# Trial log: a helical minibinder against a head-tail joining protein

## The chemical problem

The target is a head-tail joining protein from Stutzerimonas nitrititolerans, and the sequence used may be one domain of it. Proteins of this class help connect the head and tail of a phage. The site poses a mixed problem: greasy helix surface lies close to several acidic side chains, so a binder must bury nonpolar groups without stranding charge. Nothing here was measured in the laboratory; structures and outcomes alike are computed.

Target sequence: MSEFSQLVDDMDSALFDALSTAVGEHRRPGCRPRSDVQLIIDHNLQQVGPQGLHATDALGISCRCEQVPDVDRGDLFIVGCKRYAVELVLSNDGHVITAACMEIK

Starting binder, 90 residues: MEREKRFIDFLKELEEKVESDDDDPVSVDEVEKEFDEFIKSYNFPEDFRRFLRHMVKYLKRVLRMKPRKKDLEEVLDIMIEQFKKALEVQ

In silico complex, binder last:
């Protein structure tokens, strides 16, 4: 592990500690769930798109690749009694994954 | 050394702006410009440049989330400390 990779991991850990709004599970059908996942939930993902209204209902959920190596459409993030289905992976830079998610009941 | 200090001062000025300013958001475009100018200002090692690009990506994301001022101040404190550590490593 390079010294700079460790600095990135340290920074990510500190930032998630500061900004995390939730700790929950990541679950994919047929796979073992991952627990104690630090999550940053962004309710302000998008205000208005052209012709589109879809992003106004979506939530941005970010997690660390160290805890959740990959995220795909159909995965679930579970926080307490709330469940969020992944609709689209917005970014993955090898350290942090951010996904557009919708709450399901 | 002087450019690095000026960059630290920039980050501290952002923090002061957040602390004292009730309604004006920090401009994502201005932050990106300052990071880009710093990265281009010197032939830094590639690992250091990647660290800086990761830092600005995070800061831009945080700013777009429109966090509470207290949370943004803590983020900036963390980033200043990590930047200083990165300078010692290179």
């Amino acid at each position: 592990m390079s010294e700079f990779s460790q600095l990135v991991d340290d920074m990510d850990s500190a930032l998630f500690d500061a900004l995390s709004t939730a700790v929950g599970e990541h679950r994919r059908p047929g796979c073992r769930p991952r627990s104690d996942v630090q999550l940053i939930i962004d309710h302000n993902l998008q205000q208005v798109g052209p012709q589109g209204l879809h992003a106004t209902d979506a939530l941005g959920i970010s997690c660390r690749c160290e805890q959740v190596p990959d995220v795909d459409r159909g995965d679930l993030f579970i926080v307490g009694c709330k469940r969020y289905a992944v609709e689209l992976v917005l970014s993955n830079d090898g350290h942090v994954i951010t996904a557009a998610c919708m709450e399901i009941k | 050394m002087e450019r690095e200090k000026r960059f630290i001062d920039f980050l501290k000025e952002l923090e002061e702006k957040v602390e004292s300013d009730d309604d004006d958001p920090v401009s994502v475009d201005e932050v990106e410009k300052e990071f880009d100018e710093f990265i281009k200002s010197y032939n830094f090692p590639e690992d250091f440049r990647r660290f800086l690009r990761h830092m600005v990506k995070y800061l831009k994301r945080v700013l777009r989330m429109k966090p509470r001022k207290k949370d943004l101040e803590e983020v900036l404190d963390i980033m200043i400390e990590q930047f200083k550590k990165a300078l010692e490593v290179q």

On the target, Phe4, Leu7, Val8, Met11, Ala14, Leu15 and Leu19 form the greasy helical surface. Asp10 and Asp12 sit among them, Asp42 and Asp93 lie nearby, and Ile40 and Val96 add nonpolar strand surface. The binder meets this with helices 3 and 4. In the starting model, Phe51 and Tyr58 of helix 3 and Ile78 of helix 4 cover nonpolar ground, while His54 hydrogen-bonds to Asp12 and Lys57 forms a salt bridge with Asp93.

Every swap below is in the binder. Each was made on the incumbent, the best design so far, and compared with it.

## Trial 1: p.Phe51Glu

This swap replaced a helix 3 aromatic with an acid. It underperformed the incumbent in silico by a wide margin, and the incumbent stayed. Phe51 had rested against the target's Phe4, Leu7, Val8 and Met11; Glu51 could not be placed reliably. The likely reason is that a charged side chain is a poor replacement for an aromatic ring on a nonpolar surface.

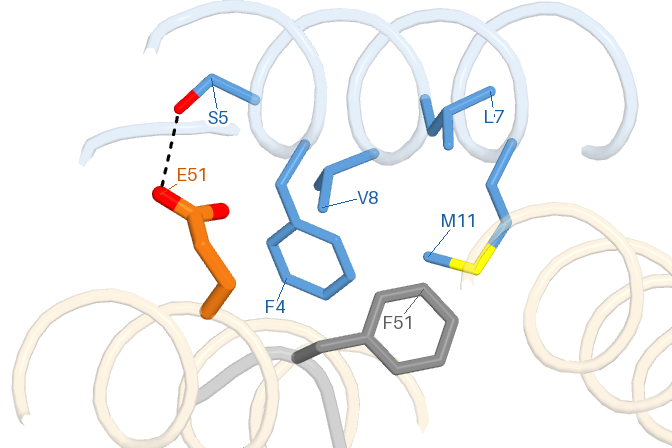
p.Phe51Glu, with the old side chain in gray, the new one in orange and the target's Phe4, Ser5, Leu7, Val8 and Met11 in blue. The close-ups each come from a single predicted structure, whose polar contacts are dashed; only those that persist from model to model count as bonds in the text.

## Trial 2: p.Ile78Asp

Here a nonpolar helix 4 residue became an acid. Predicted affinity fell, and the incumbent stayed. Ile78 had covered the target's Ala14 and Leu15, whereas Asp78 only grazed Met11 and Ala14. New contacts from His54 to Met11 and from Val62 to Leu19 did not make up for it. Aspartate's charge probably suits this greasy patch badly.

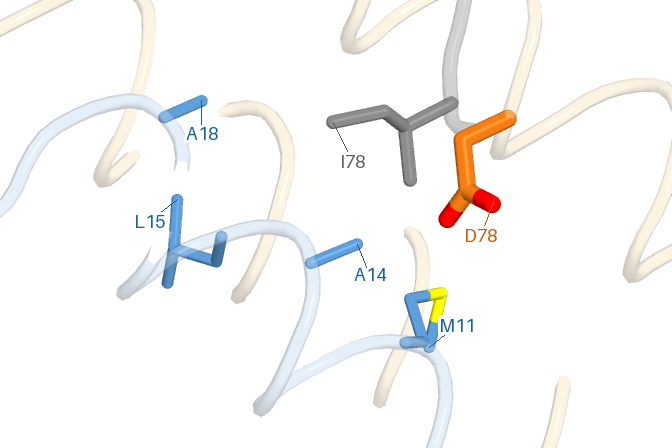
p.Ile78Asp beside the target's Met11, Ala14, Leu15 and Ala18.

## Trial 3: p.Glu74Lys

The charge of a helix 4 side chain was reversed. Computed binding held level, and the incumbent stayed. Glu74 had touched the target's Ala18, and Lys74 did the same. Alanine has no charge to favor either sign, which may be why the reversal made no difference.

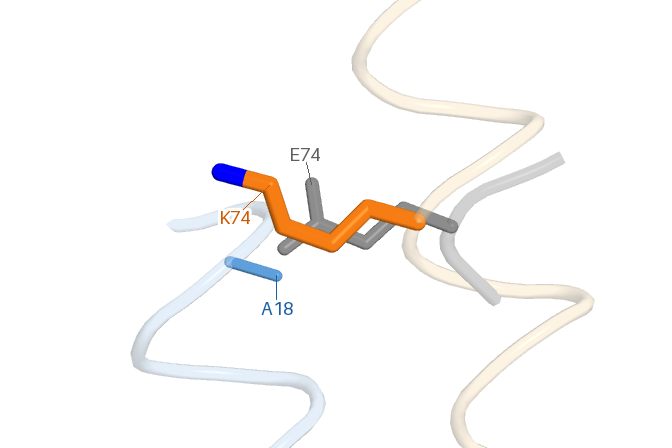
p.Glu74Lys beside the target's Ala18.

## Trial 4: p.Lys57Tyr

A basic helix 3 residue became an aromatic one with a hydroxyl. Predicted affinity was about the same, so the incumbent was kept. Lys57's salt bridge with the target's Asp93 disappeared, but Tyr57 hydrogen-bonded to Ser91, and the binder's Gln82 gained a hydrogen bond to the backbone of Leu7. One set of polar contacts seems to have stood in for another.

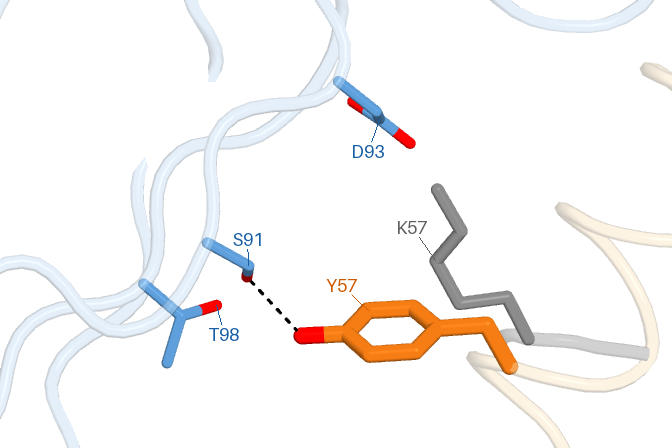
p.Lys57Tyr beside the target's Ser91, Asp93 and Thr98.

## Trial 5: p.Phe48Leu

This swap shortened a nonpolar side chain on helix 3. It outperformed the incumbent in silico and became the new incumbent. Phe48 had touched the target's Phe4, yet Leu48 kept no lasting target contact. Elsewhere, His54 reached Met11, Val62 reached Leu19 and Arg64 formed a salt bridge with Asp42, while Met65, Glu74 and Val75 each gave up a contact. The gain may come from this rearrangement, but the contacts do not settle it.

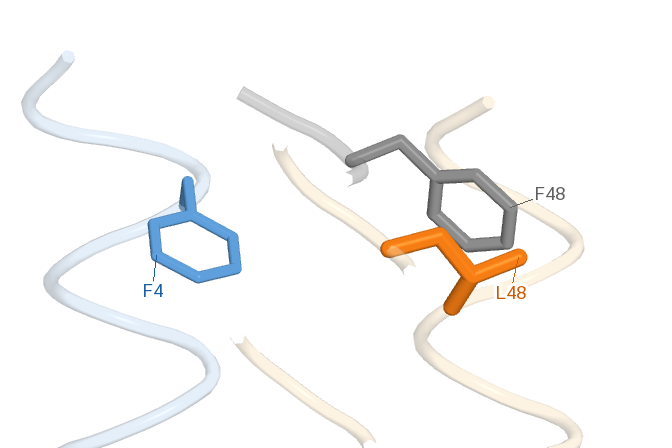
p.Phe48Leu beside the target's Phe4.

## Trial 6: p.Phe51His/p.His54Trp/p.Tyr58Phe

Three helix 3 residues facing the target changed together. The set was predicted to diminish binding severely, and the incumbent stayed. Before, Phe51 covered Phe4, Leu7, Val8 and Met11; His54 touched Val8 and Met11 and hydrogen-bonded to Asp12 and Asp93; Tyr58 hydrogen-bonded to Asp12 and lay against Leu15 and Phe16. None of the three replacements could be placed dependably. Losing the hydroxyl at position 58 may have hurt, but the trial cannot divide the blame.

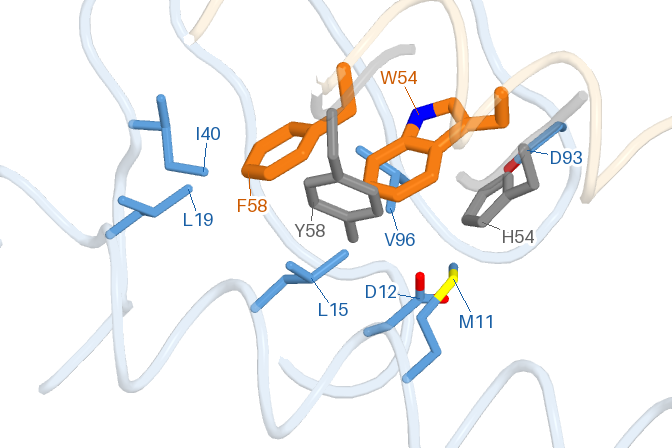
p.His54Trp and p.Tyr58Phe beside the target's Met11, Asp12, Leu15, Leu19, Ile40, Asp93 and Val96.

## Trial 7: p.Phe51Met/p.His54Asp/p.Val75Glu

This set altered two helix 3 positions and one on helix 4. Computed binding went down sharply, and the incumbent stayed. The binder also settled in a different pose: Met51 only skimmed the target's Ser2 and Phe4, Asp54 hydrogen-bonded to Ser2, and Glu75 lay against Met11 instead of Leu19. Two added acids on a partly acidic site may have disfavored the original pose, though no single swap can be held responsible.

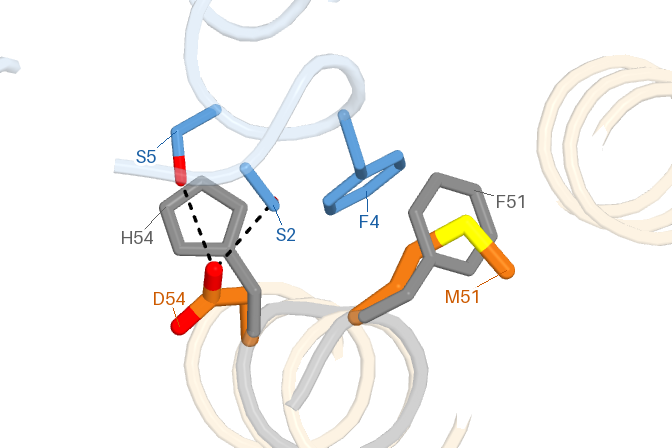
p.Phe51Met and p.His54Asp beside the target's Ser2, Phe4 and Ser5, with the old binder laid onto the new pose.

## Trial 8: p.His54Tyr

A helix 3 imidazole gave way to a phenol. Predicted affinity was lower, and the incumbent stayed. Tyr54 kept Val8, Met11 and the hydrogen bond to Asp12, and added packing against Asp12 and His95. However, His54's hydrogen bond to Asp93 was lost, as were Tyr58's to Asp12 and Arg64's salt bridge with Asp42. Those lost polar contacts may have outweighed the larger ring's gains.

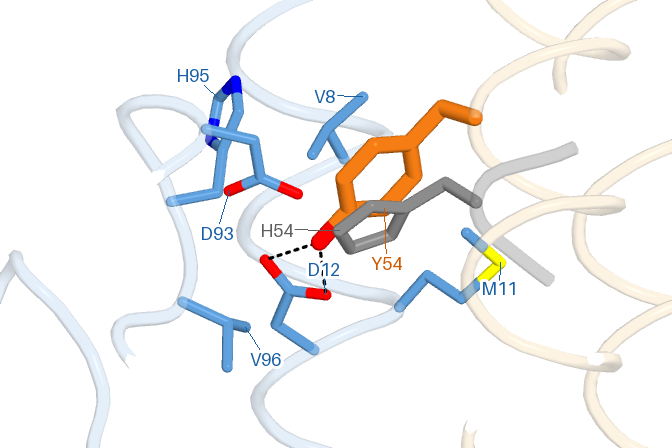
p.His54Tyr beside the target's Val8, Met11, Asp12, Asp93, His95 and Val96.

## Trial 9: p.Arg3Asn

This swap removed a positive charge from helix 1. Computed binding was essentially unchanged, and the incumbent stayed. Neither Arg3 nor Asn3 had a lasting contact with the target, which fits the flat result.

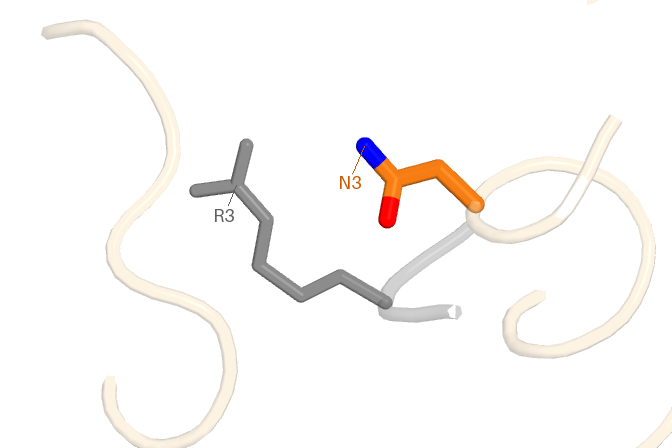
p.Arg3Asn, with the old binder laid onto the new pose and no target residue close enough to be drawn.

## Trial 10: p.Val75Ala

A nonpolar helix 4 side chain was trimmed. The swap underperformed in silico, and the incumbent stayed. Val75 had rested on the target's Leu19; Ala75 made only slight contact with Leu15 and Leu19, although Glu74 regained Ala18. The smaller side chain probably buries too little nonpolar surface here.

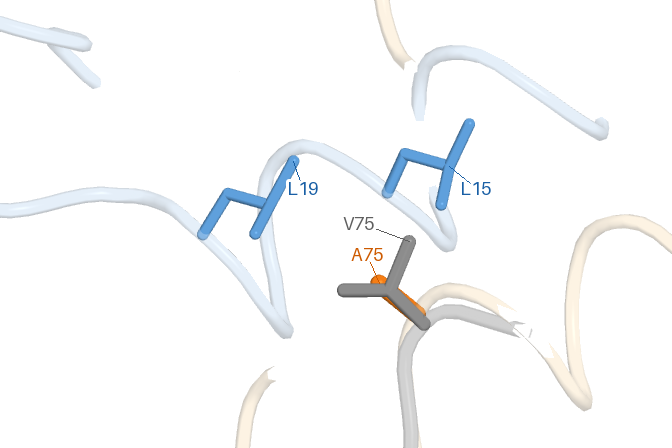
p.Val75Ala beside the target's Leu15 and Leu19.

## Trial 11: p.Gln82Val

A polar helix 4 side chain became a shorter, nonpolar one. Predicted affinity dropped steeply, and the incumbent stayed. Both Gln82 and Val82 touched the target's Met11, so the direct contact does not explain the fall. Around it, His54 lost Met11, Met79 lost Leu15 and Arg64 lost its salt bridge with Asp42, while Tyr58 and Arg61 gained Val96 and Val75 gained Leu15. The size of the drop remains unexplained.

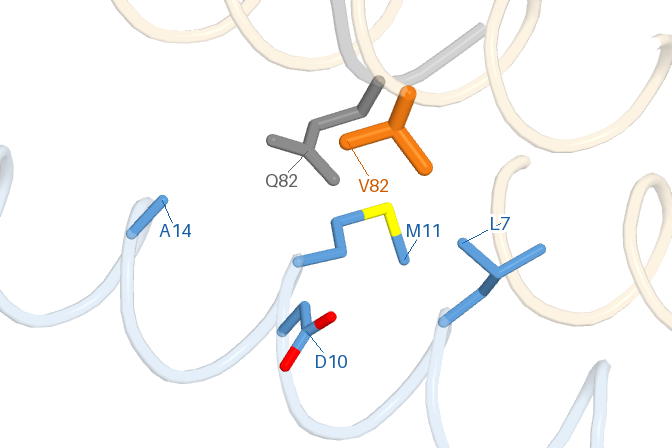
p.Gln82Val beside the target's Leu7, Asp10, Met11 and Ala14.

## Trial 12: p.Asp47Asn/p.Val75Met/p.Lys85Arg

One helix 3 and two helix 4 positions changed together. The set was predicted to diminish binding, and the incumbent stayed. On contacts alone it looked sound: Asn47 still touched Phe4, Met75 covered Leu15 as well as Leu19, and Arg85 formed a salt bridge with Asp10. The recorded loss was the hydrogen bond from Arg64's backbone to Asn44. The contacts do not account for the result, nor show which swap was at fault.

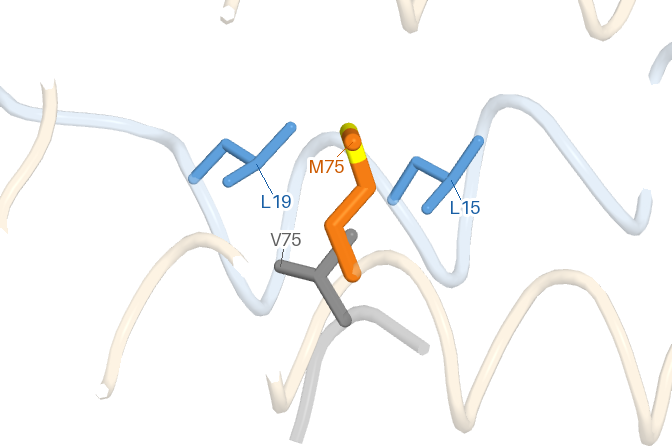
p.Val75Met beside the target's Leu15 and Leu19.

## Trial 13: p.Glu74Tyr

An acid on helix 4 became an aromatic. Predicted affinity neither rose nor fell appreciably, and the incumbent stayed. Tyr74 lay more firmly against the target's Ala18 than Glu74 had, but Val75 lost Leu19. One nonpolar contact may simply have offset the other.

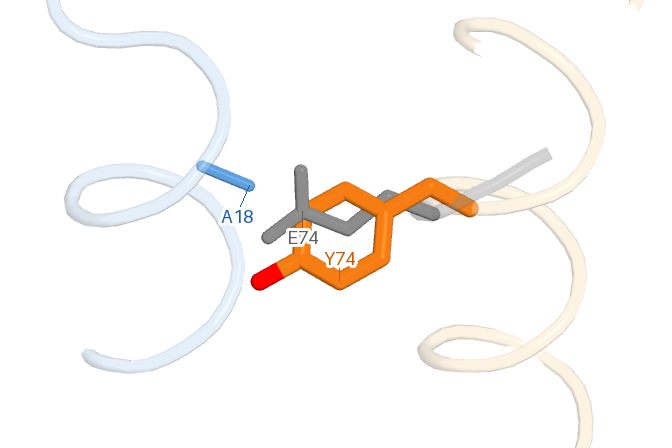
p.Glu74Tyr beside the target's Ala18.

## Trial 14: p.Arg64Gln

This swap neutralized a basic helix 3 side chain. Computed binding went down, and the incumbent stayed. Arg64 had formed a salt bridge with the target's Asp42; Gln64 did not, though the hydrogen bond from the residue's backbone to Asn44 survived. Losing a positive charge opposite an acid is the likely cause.

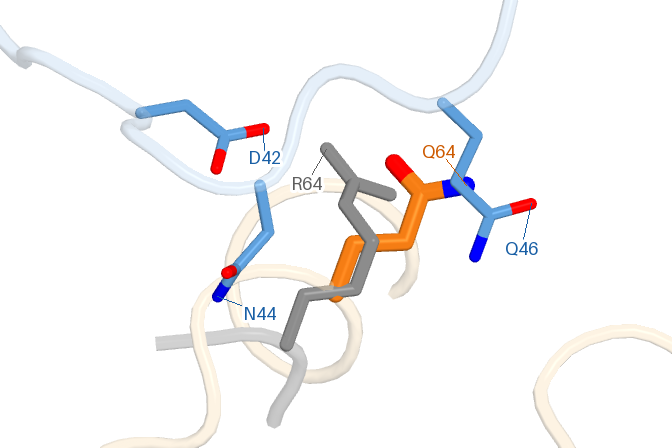
p.Arg64Gln beside the target's Asp42, Asn44 and Gln46.

## Trial 15: p.Tyr58Trp/p.Val75Ala/p.Gln82Met

One helix 3 swap was joined to two on helix 4. Predicted affinity rose, and all three swaps were carried into the new incumbent. Trp58 kept the hydrogen bond to Asp12 and extended its packing to Leu19 and Ile40. Met82 covered Leu7 and Asp10 as well as Met11, and Ala75 still touched Leu19. Val62's contact with Leu19 and Arg64's salt bridge with Asp42 were lost. Added nonpolar surface at 58 and 82 may explain the gain; p.Val75Ala alone had ranked worse, but the trial does not separate the three.

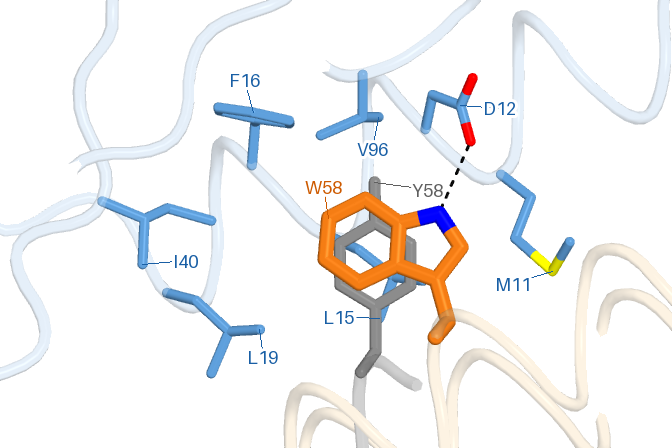
p.Tyr58Trp beside the target's Met11, Asp12, Leu15, Phe16, Leu19, Ile40 and Val96.

## Trial 16: p.Met79Tyr

A flexible nonpolar helix 4 side chain became a phenol. The swap was predicted to weaken binding, and the incumbent stayed. Met79 had touched the target's Leu15; Tyr79 reached Met11 too, and Trp58 also gained Met11 while His54 lost it. More contact did not mean a better rank. Tyrosine's bulk or its polar hydroxyl may fit poorly here.

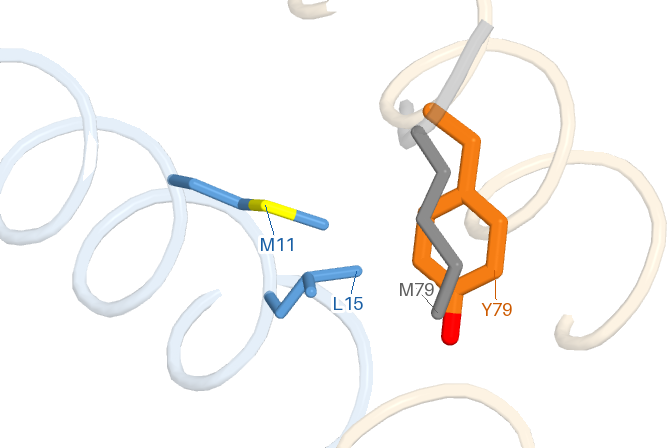
p.Met79Tyr beside the target's Met11 and Leu15.

## Trial 17: p.His54Tyr

The swap from Trial 8 was made again, now beside Trp58, Ala75 and Met82. It outperformed the incumbent in silico and was carried forward. Tyr54 kept Val8, Met11, His95 and the hydrogen bond to Asp12, and added packing against Asp12, while Trp58 gave up its own packing there. This time the hydrogen bond to Asp93 and the Arg64 salt bridge were already absent, so tyrosine perhaps had less to lose. Which neighbor mattered is unknown.

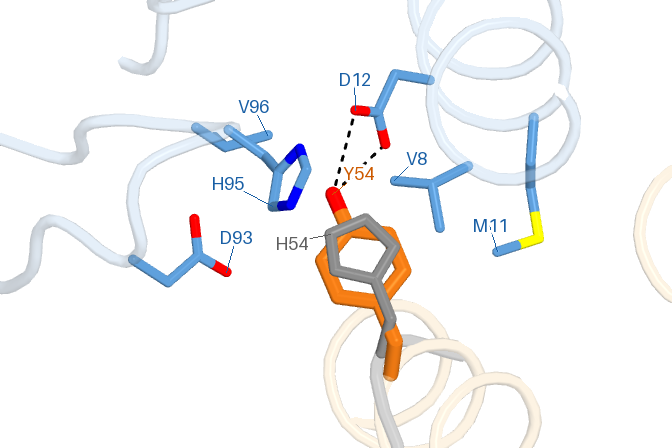
p.His54Tyr beside the target's Val8, Met11, Asp12, Asp93, His95 and Val96.

## Trial 18: p.Val89Leu

A nonpolar side chain near the end of helix 4 was lengthened. Computed binding stayed level, and so did the incumbent. Leu89 kept Glu3 and Leu7 and added Phe4, but Met82 lost Leu7. The gain and loss may have cancelled.

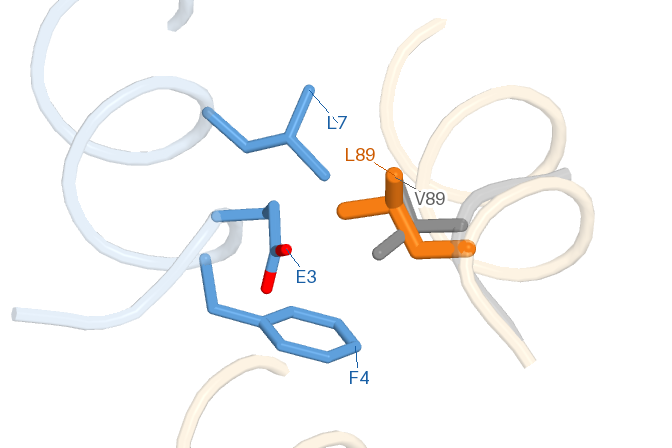
p.Val89Leu beside the target's Glu3, Phe4 and Leu7.

## Trial 19: p.Asp24Glu

A loop acid was lengthened by one carbon. Predicted affinity showed no real change, and the incumbent was kept. Neither side chain had a lasting target contact, and the charge was the same, so little difference would be expected.

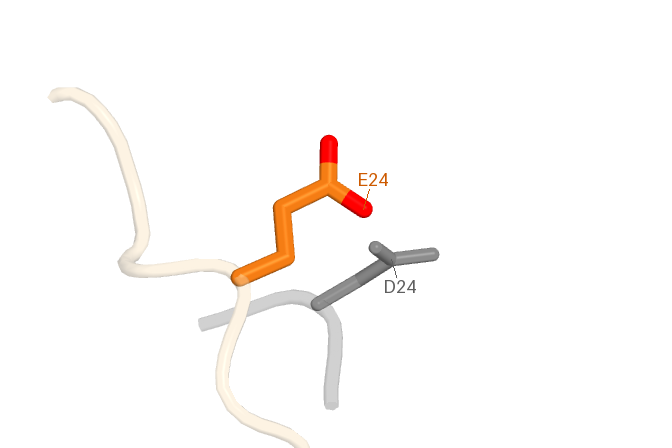
p.Asp24Glu, with no target residue close enough to be drawn.

## The overall best

The best design is the one from Trial 17, carrying p.Phe48Leu, p.His54Tyr, p.Tyr58Trp, p.Val75Ala and p.Gln82Met. Its predicted affinity is far higher than the starting design's.

Best binder: MEREKRFIDFLKELEEKVESDDDDPVSVDEVEKEFDEFIKSYNFPEDLRRFLRYMVKWLKRVLRMKPRKKDLEEALDIMIEMFKKALEVQ

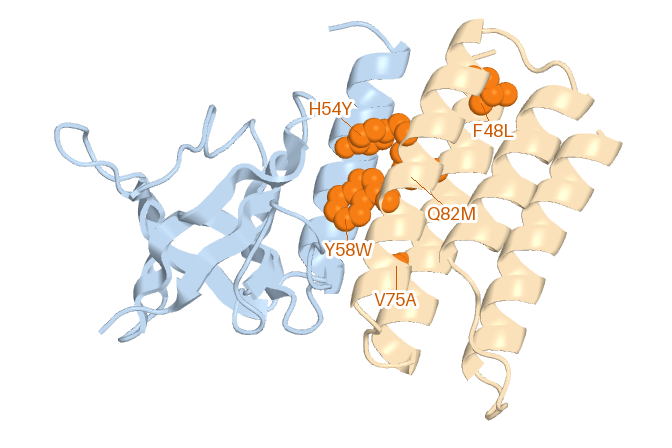
The whole final complex, with the target in pale blue, the binder in pale orange and the side chains that differ from the start as orange spheres.

## What this target wants from a binder

The predictions favor a nonpolar core flanked by selected polar contacts. At position 51, keep phenylalanine against Phe4, Leu7, Val8 and Met11: glutamate failed badly alone, and histidine and methionine sat in sets that also failed badly. At 78, keep a nonpolar side chain near Ala14 and Leu15, and avoid aspartate. At 79, methionine is preferred to tyrosine.

Around Asp12, the favored pair is Tyr54 with Trp58, aromatics that can also hydrogen-bond. Tyr54 helped only after 58, 75 and 82 had changed, so it should be judged in context. Met82 belongs to a favored set, whereas Val82 ranked far worse in the earlier setting. Ala75 is acceptable within that set but was unfavorable alone.

Leucine is favored over phenylalanine at 48, for reasons the contacts leave open. Arginine at 64 was preferred to glutamine while it paired with Asp42, though the best design does without that salt bridge. Positions 57, 74 and 89 tolerated the swaps tried, and the changes at 3 and 24, away from the target, had little effect. Above all, the predictions warn against putting acids into the greasy center, and against judging a swap by its number of contacts alone.